A nanobody against a RelE/ParE family toxin

Our target was a type II toxin-antitoxin system RelE/ParE family toxin.

Target sequence: MKKFAFVNDAAEREYRALPADIQDEFGKDLRLIQYGQEPKLPIDFLDGIGIGVIELKINGSPAYRCVYVAKYLDTVVVLHSFKKTTNGVDRKAKGVAEQRLKVLMADVRESERCKKR

Starting nanobody, numbered sequentially along its chain: QLQLVESGGGLVQPGGSLRLSCEASGFTISDEIMGWYRQAPGKQRELVAYILLNIIIRYADSVKGRFTISRDNAKNTVYLQMNSLRPEDTAIYYCAKTDSVFPPDDDYYWGKGTPVTVSS

Backbone model:
């Protein structure tokens, strides 16, 4: 079973600010992914941000998104969670997730360099 | 069998420092989510800090800048350096291992706790 974590404090605050039922619905799928199973919610592959970056979707009015990656540290890592609004919000959200992934990848690369020494 | 043994608690004056230790046995901490939690009398247990490798580290807002979580993999031990202690930091401090930091699933393995009292 993979571990589960938020990439940083901001990612956790964003998730916890979602409505409770939305947190539960994303949480069920994130738990499945920890067990190596496929999510049941609709997904998008966000390859433009990075290989293995996936967006879970809860559609509706309002709609919600949860972006994660599961290929590092044997962990399902939530990068960014948000409520969809008008056009343009997805571009900002993708930018947030991308920057957080870059920091994570740099830290993983540094950790691997230290282990080799 | 898994075991977490906390030490280093005690009585300290406001503004003082303590270093808590948590020695693990029965498993290797290096790849686990390890954390410190605390519970004041009559309150719910709350996160203080957790660490996954040296890569994903989180602190509660109330302790940021004052507390530092770290680990020594060779000693299989997690530390909590607590500086600038305040009376509101008074609690029993628990070391924990978990597979997930996110509810609703509570897969925490708890130590027995070490008491910390911050008082004049």
């Amino acid at each position: 079973m993979k571990k589960f974590a938020f990439v940083n404090d901001a990612a956790e605050r964003e998730y916890r600010a979602l409505p409770a039922d939305i947190q539960d619905e994303f949480g069920k799928d994130l738990r499945l992914i920890q067990y190596g199973q496929e999510p049941k919610l609709p997904i998008d592959f966000l390859d433009g941000i990075g290989i293995g970056v996936i967006e879970l979707k809860i559609n509706g009015s309002p709609a919600y998104r949860c972006v994660y990656v599961a290929k590092y540290l044997d962990t399902v890592v939530v990068l960014h969670s948000f409520k969809k609004t008008t056009n343009g919000v997805d571009r900002k959200a993708k930018g947030v997730a991308e920057q957080r992934l870059k920091v994570l990848m740099a830290d993983v690369r540094e950790s691997e360099r230290c282990k080799k020494r | 069998q898994l075991q977490l043994v906390e030490s280093g608690g005690g009585l300290v004056q406001p503004g003082g420092s303590l270093r808590l230790s948590c020695e693990a046995s029965g498993f290797t901490i290096s790849d686990e989510i390890m954390g410190w939690y605390r519970q004041a009398p009559g309150k719910q247990r709350e996160l203080v800090a957790y660490i996954l490798l040296n890569i994903i580290i989180r602190y509660a807002d109330s302790v940021k800048g004052r507390f530092t979580i770290s680990r020594d993999n060779a000693k299989n031990t997690v530390y909590l350096q607590m500086n600038s202690l305040r009376p509101e930091d008074t609690a029993i401090y628990y070391c924990a291992k978990t597979d997930s930091v996110f509810p609703p699933d509570d897969d925490y393995y708890w130590g027995k706790g070490t008491p910390v009292t911050v008082s004049s």

All structures and binding outcomes here were predicted by computer rather than measured.

We began with Y50W in the binder's CDR2, where Tyr50 grazed the target's Phe6 and Glu12. This mutation, we noted, weakened predicted affinity. The complex could no longer be modelled reliably, perhaps because the larger ring lacked room. The starting design remained the parent, our best design so far.

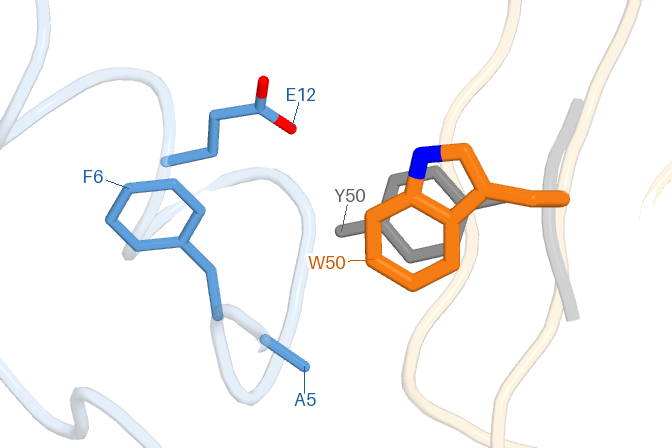
Y50W near target Ala5, Phe6 and Glu12, with the old side chain gray, the new one orange and target residues blue. The close-ups each come from a single predicted structure, whose polar contacts are dashed; only those that persist from model to model count as bonds in the text.

Next came S100P in CDR3, where Ser100 lightly brushed target Phe4, Arg31 and Gln34. Here's what it did: it lowered predicted affinity. No dependable binding arrangement emerged. Proline restricts the backbone and may have disturbed the neighbouring residues' hydrogen bonds to target Phe4.

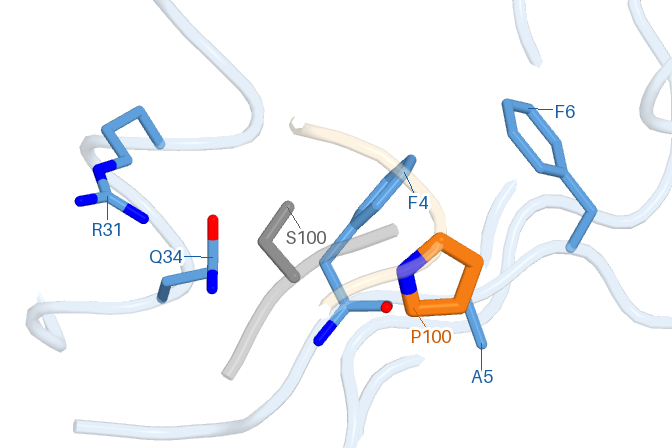
S100P laid onto the parent's pose, with target Phe4, Arg31 and Gln34.

Round three was D31W in CDR1, where Asp31 just reached target Lys3. What it did, basically, was reduce predicted binding. The nanobody's placement became uncertain. A small acid plausibly suited the area around that lysine better than a bulky aromatic did.

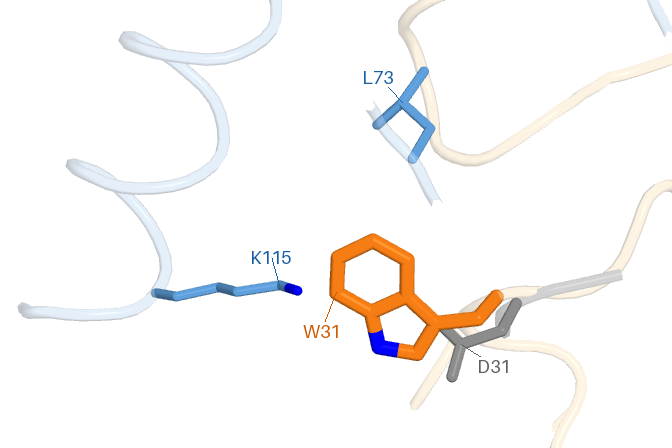
D31W with target Leu73 and Lys115.

Then came V101K in CDR3. Val101 shared a backbone hydrogen bond with target Phe4 and rested against Phe4, Ala5 and Phe6. Once lysine was introduced, the predicted interaction weakened. There was no trustworthy pose, and a long, charged side chain was probably a poor match for this nonpolar patch.

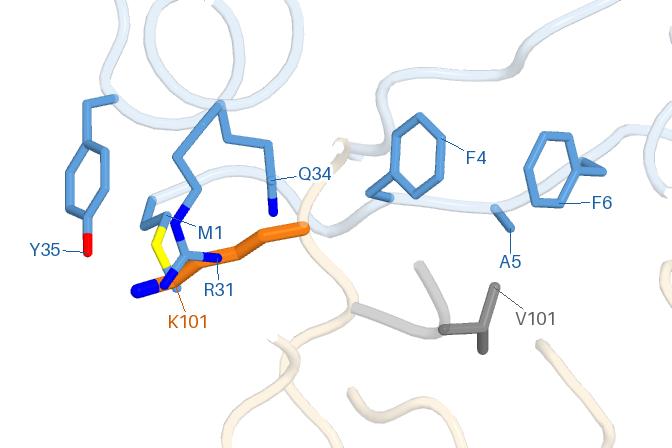
V101K laid onto the parent's pose, with target Phe4, Ala5, Phe6 and their neighbours.

V101L replaced the same valine, on the same patch, with another hydrophobic residue. This one, we noted, weakened predicted affinity too. The docking was again uncertain. Being nonpolar was apparently not enough, so valine's compactness or its branching near the backbone may have mattered.

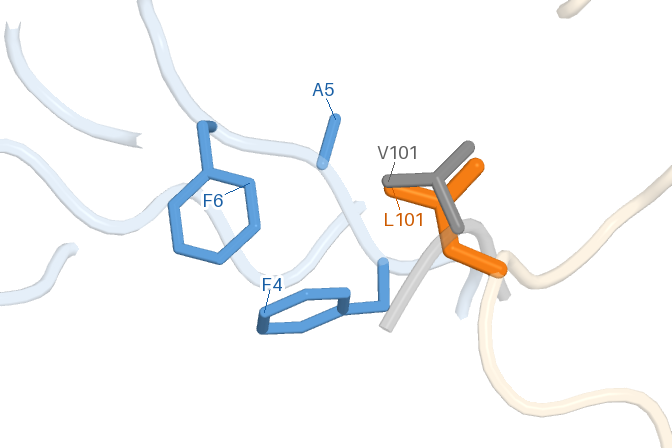
V101L with target Phe4, Ala5 and Phe6.

One step along CDR3 was F102L. Phe102 lay against target Phe4, Phe6 and Tyr15. Here's what leucine did to this binder: it raised predicted affinity. Leu102 kept the same partners, so the contacts alone didn't explain the gain, though a smaller side chain may have settled more easily among those rings. This variant became the parent.

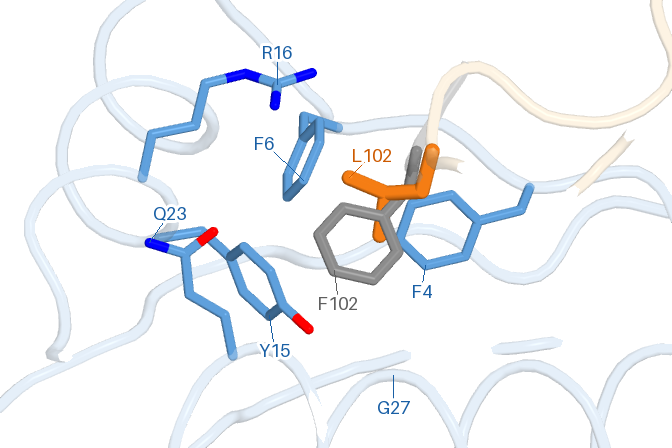
F102L with target Phe4, Phe6, Tyr15 and Arg16.

Round seven was I55Y in CDR2, where Ile55 leaned on target Val103 and Asp107. What it did, basically, was reduce expected binding. Tyr55 still met Asp107 but lost Val103, suggesting that a large ring with a polar tip fitted this helical surface less well. Isoleucine stayed.

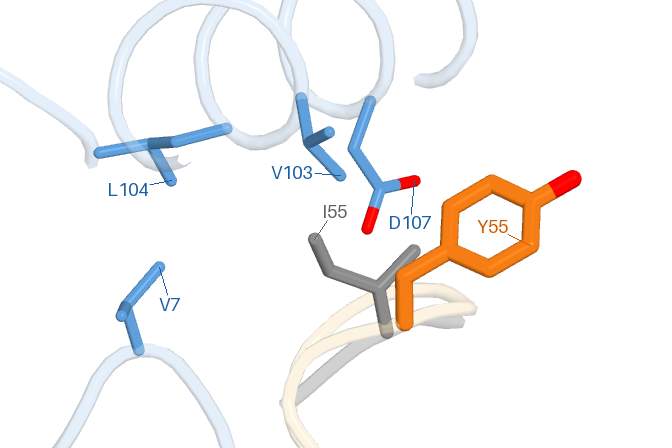
I55Y with target Val7, Val103, Leu104 and Asp107.

D99F took us back to CDR3. Asp99 touched target Met1, and its backbone hydrogen-bonded to target Phe4 and Gln34. Once phenylalanine was introduced, the predicted interaction persisted essentially unaltered. All those contacts survived, probably because bonds made by the backbone asked little of the side chain. The parent kept aspartate.

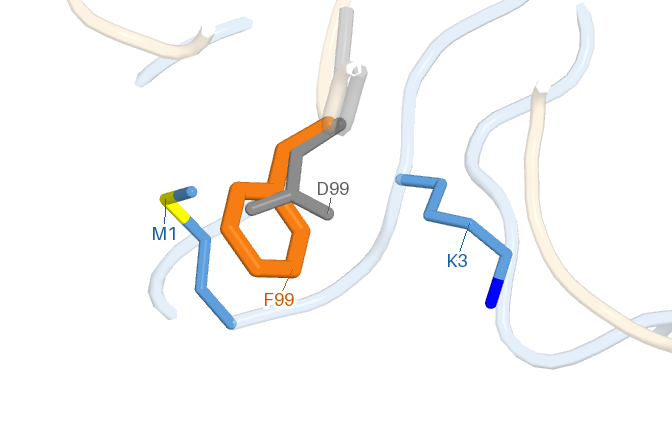
D99F with target Met1 and Lys3.

Next was I33F in CDR1, where Ile33 sat against target Lys3. Predicted affinity, we noted, weakened sharply. No convincing complex formed, and the rigid ring may have crowded the target strand carrying that lysine. The mutation was dropped.

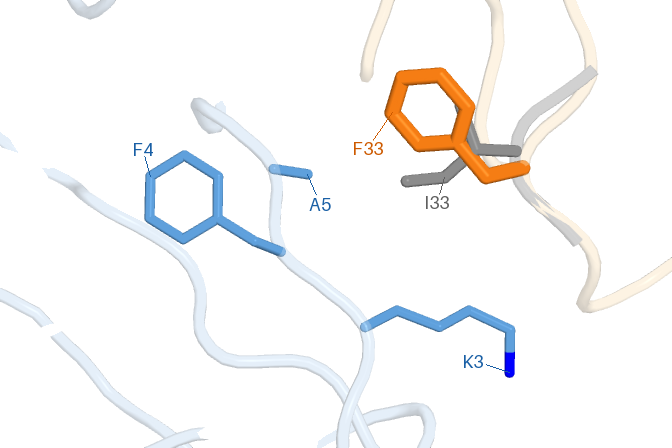
I33F with target Lys3, Phe4 and Ala5.

L102I revisited the CDR3 leucine nestled among target Phe4, Phe6 and Tyr15. Here's what it did: it lowered computed affinity. Ile102 touched the same residues, leaving the loss unexplained by contacts. Since leucine had outperformed both phenylalanine and its own isomer, exact shape seemed to count, and leucine stayed.

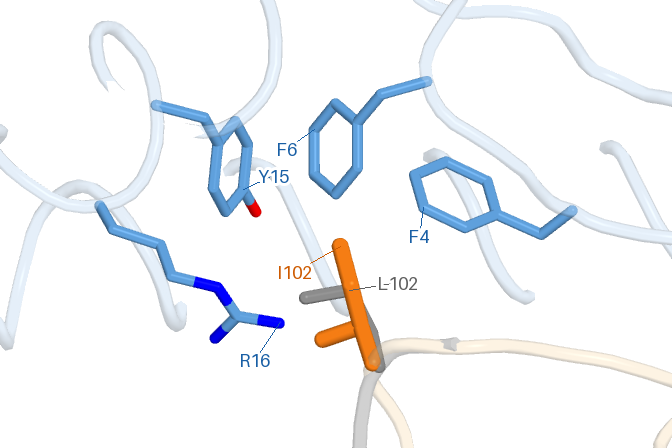
L102I with target Phe4, Phe6, Tyr15 and Arg16.

Round eleven was Y50V. In this parent, Tyr50 of CDR2 hydrogen-bonded to target Glu12. What valine did, basically, was reduce predicted binding severely. The pose became unreliable, and tyrosine was retained. With both a larger and a smaller replacement faring worse, its size, and possibly its hydroxyl, appeared to suit the site.

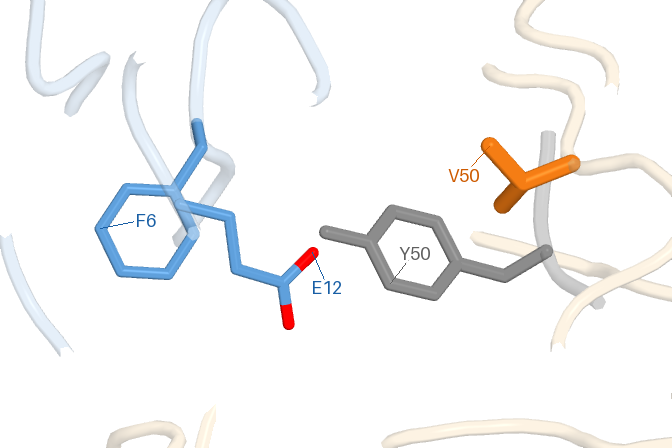
Y50V with target Phe6 and Glu12.

Then came L53N in CDR2, where Leu53 contacted Leu73 in a target loop. Once asparagine was introduced, the predicted interaction strengthened. Asn53 still touched Leu73, while binder Val101 picked up packing against target Ala5. A smaller, polar residue may have let the nanobody seat itself better. The mutation joined F102L in the parent.

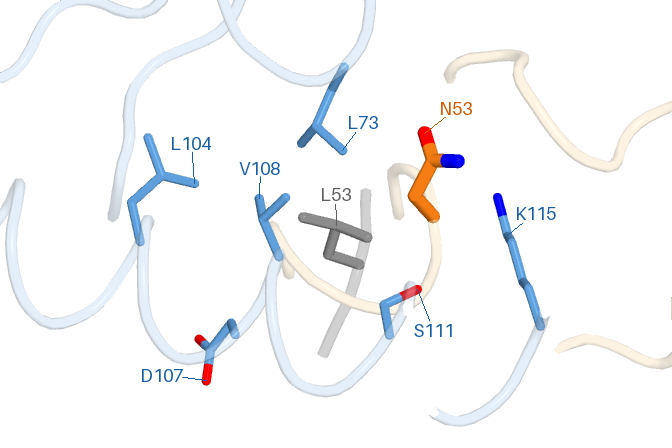
L53N with target Leu73, Asp107, Val108 and Ser111.

P103A changed a CDR3 proline that only skimmed target Arg16. This mutation, we noted, improved predicted affinity. Ala103 made no consistent target contact, but binder Tyr50 regained its hydrogen bond to target Glu12. The benefit was presumably indirect, perhaps from freeing the loop of a proline's constraint. It was carried forward.

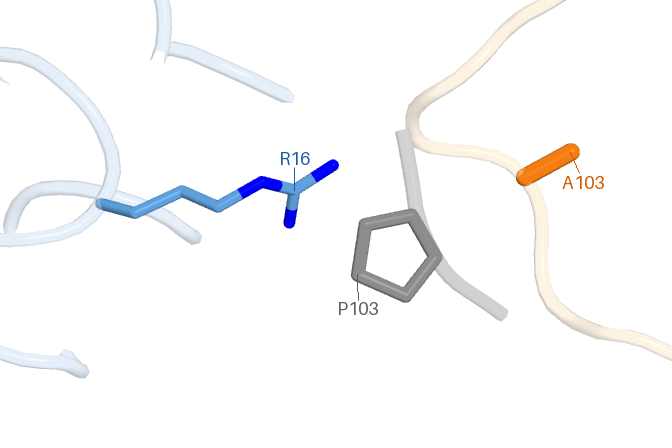
P103A with target Arg16.

Round fourteen was V101T. The CDR3 valine now packed against target Phe4 and Phe6, with its backbone bonded to target Phe4 and Arg16. Here's what threonine did: it kept predicted affinity about the same. The backbone bonds held, though the packing went. Elsewhere, binder Ile56 gained contact with target Val7, and binder Arg58 stopped packing against target Asp9. Unlike lysine and leucine, threonine shares valine's shape, which likely explained the tolerance. Valine stayed.

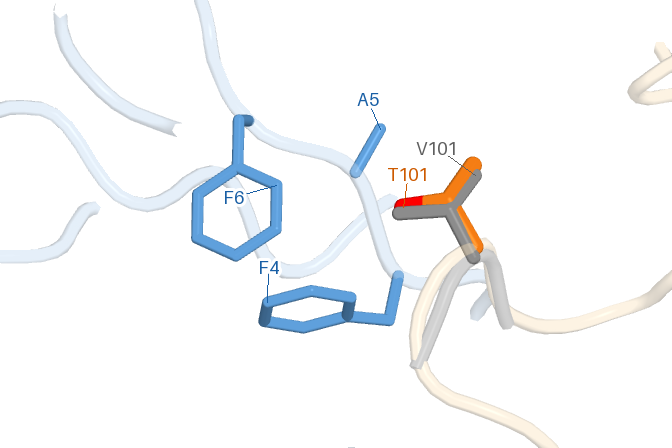
V101T with target Phe4, Ala5 and Phe6.

Next was Y59T in CDR2, where Tyr59 had only glancing contact with target Asp9. What it did, basically, was leave predicted binding much as it was. Thr59 made a backbone hydrogen bond to Asp9, but the side chain here seemed to matter little. The parent was unchanged.

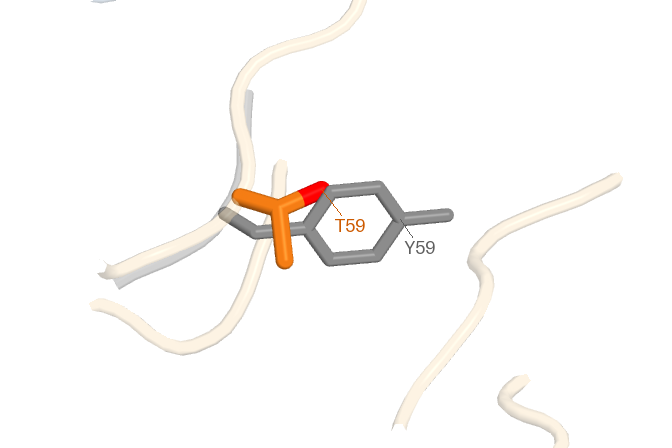
Y59T, with no target residue close enough to be drawn.

R58K altered the adjacent CDR2 residue. Arg58 lay against target Asp9 and Glu12 and formed salt bridges with both. Once lysine was introduced, the modelled interaction strengthened. Lys58 kept the bridges but packed only against Glu12. Binder Tyr50 lost its hydrogen bond to Glu12, and binder Leu52 lost contact with target Leu73, so the contacts didn't account for the gain. Perhaps the slimmer side chain placed its charge more comfortably. This became the parent.

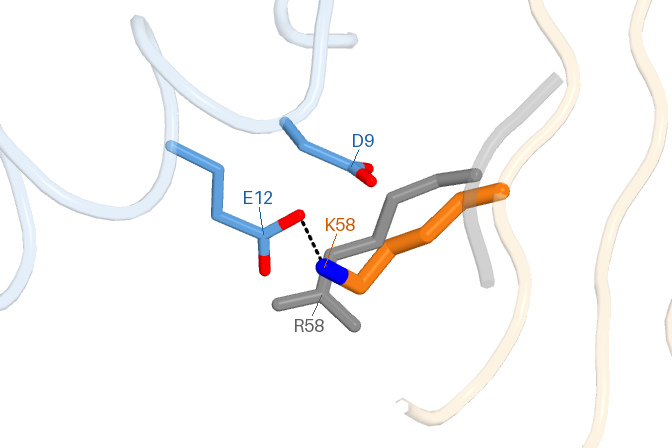
R58K with target Asp9 and Glu12.

I56V shortened a CDR2 isoleucine tucked against target Ala5, Leu73 and Val77. Predicted affinity, we noted, weakened greatly. Val56 had no lasting target contact, and its neighbours shifted. Binder Ile55 lost target Leu73 and Val108, binder Leu52 traded target Lys3 for Leu73, and binder Asn53 gained hydrogen bonds to target Asp107 and Ser111. Those bonds apparently couldn't make up for a lost hydrophobic anchor. Isoleucine was kept.

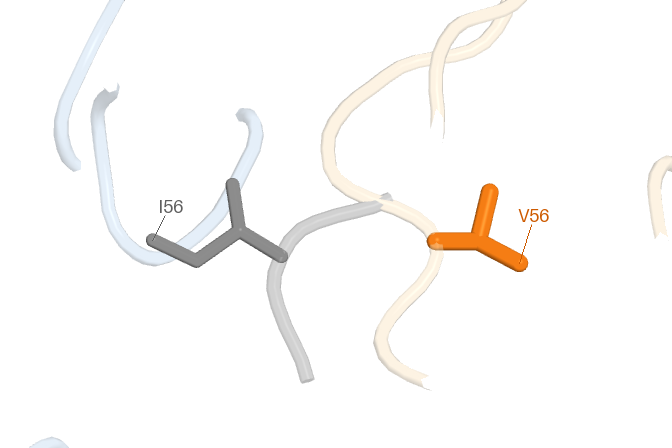
I56V, with the parent laid onto the new pose and no target residue close enough to be drawn.

I33L returned to the CDR1 isoleucine resting on target Lys3. Here's what it did: it kept expected affinity roughly unchanged. Leu33 merely brushed target Lys3, Phe4 and Ala5. Taken with phenylalanine's result, this suggested that avoiding bulk mattered more here than close packing. The mutation wasn't carried forward.

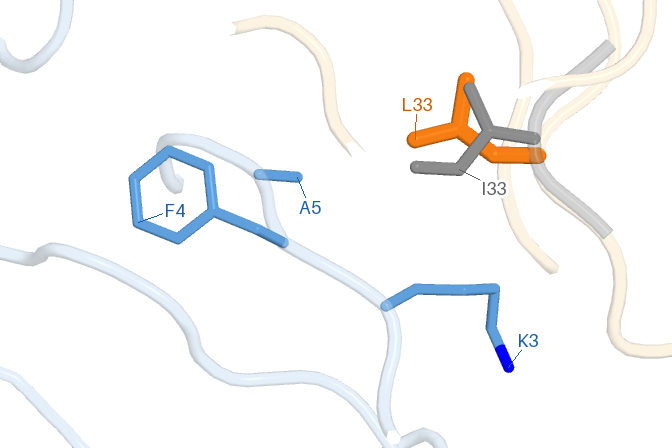
I33L with target Lys3, Phe4 and Ala5.

The best design in the series therefore combined L53N, R58K, F102L and P103A. It was predicted to bind far better than the starting nanobody, with a confidently modelled interface.

Final sequence: QLQLVESGGGLVQPGGSLRLSCEASGFTISDEIMGWYRQAPGKQRELVAYILNNIIIKYADSVKGRFTISRDNAKNTVYLQMNSLRPEDTAIYYCAKTDSVLAPDDDYYWGKGTPVTVSS

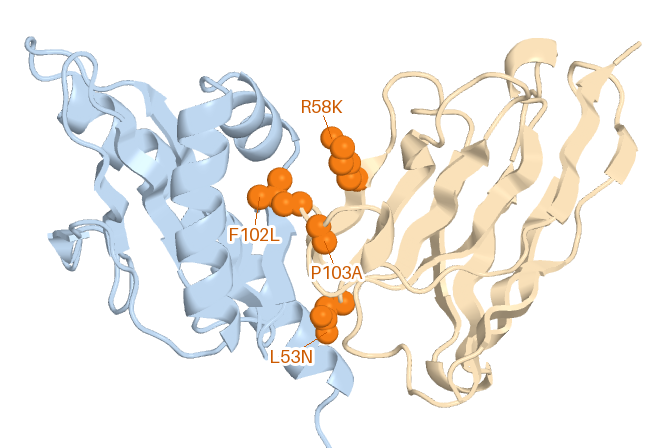
The whole final complex, with the target pale blue, the binder pale orange and side chains that differ from the start as orange spheres.

So what did this target want from a binder? The predictions favoured a CDR3 whose backbone, at positions 99 and 101, paired with the target strand at Phe4. Position 99 accepted aspartate or phenylalanine, whereas 101 called for a small, beta-branched residue, valine or threonine. Leucine at 102 did best against the target's aromatic cluster of Phe4, Phe6 and Tyr15, and alanine was preferred at 103.

In CDR2, they favoured isoleucine at 56 to reach target Ala5, Leu73 and Val77, another isoleucine at 55 against the helix around target Asp107, tyrosine at 50 and asparagine at 53. The target's acidic Asp9 and Glu12 were met by positive charge, with lysine preferred to arginine at binder position 58, and the untested framework Lys64 also bridging to Asp9.

What the predictions disfavoured in the binder was proline at 100 or 103, aromatic bulk at 31, 33 or 55, longer side chains at 101 and tryptophan at 50. The steepest predicted losses came from putting phenylalanine at 33 and from shrinking either Tyr50 or Ile56 to valine.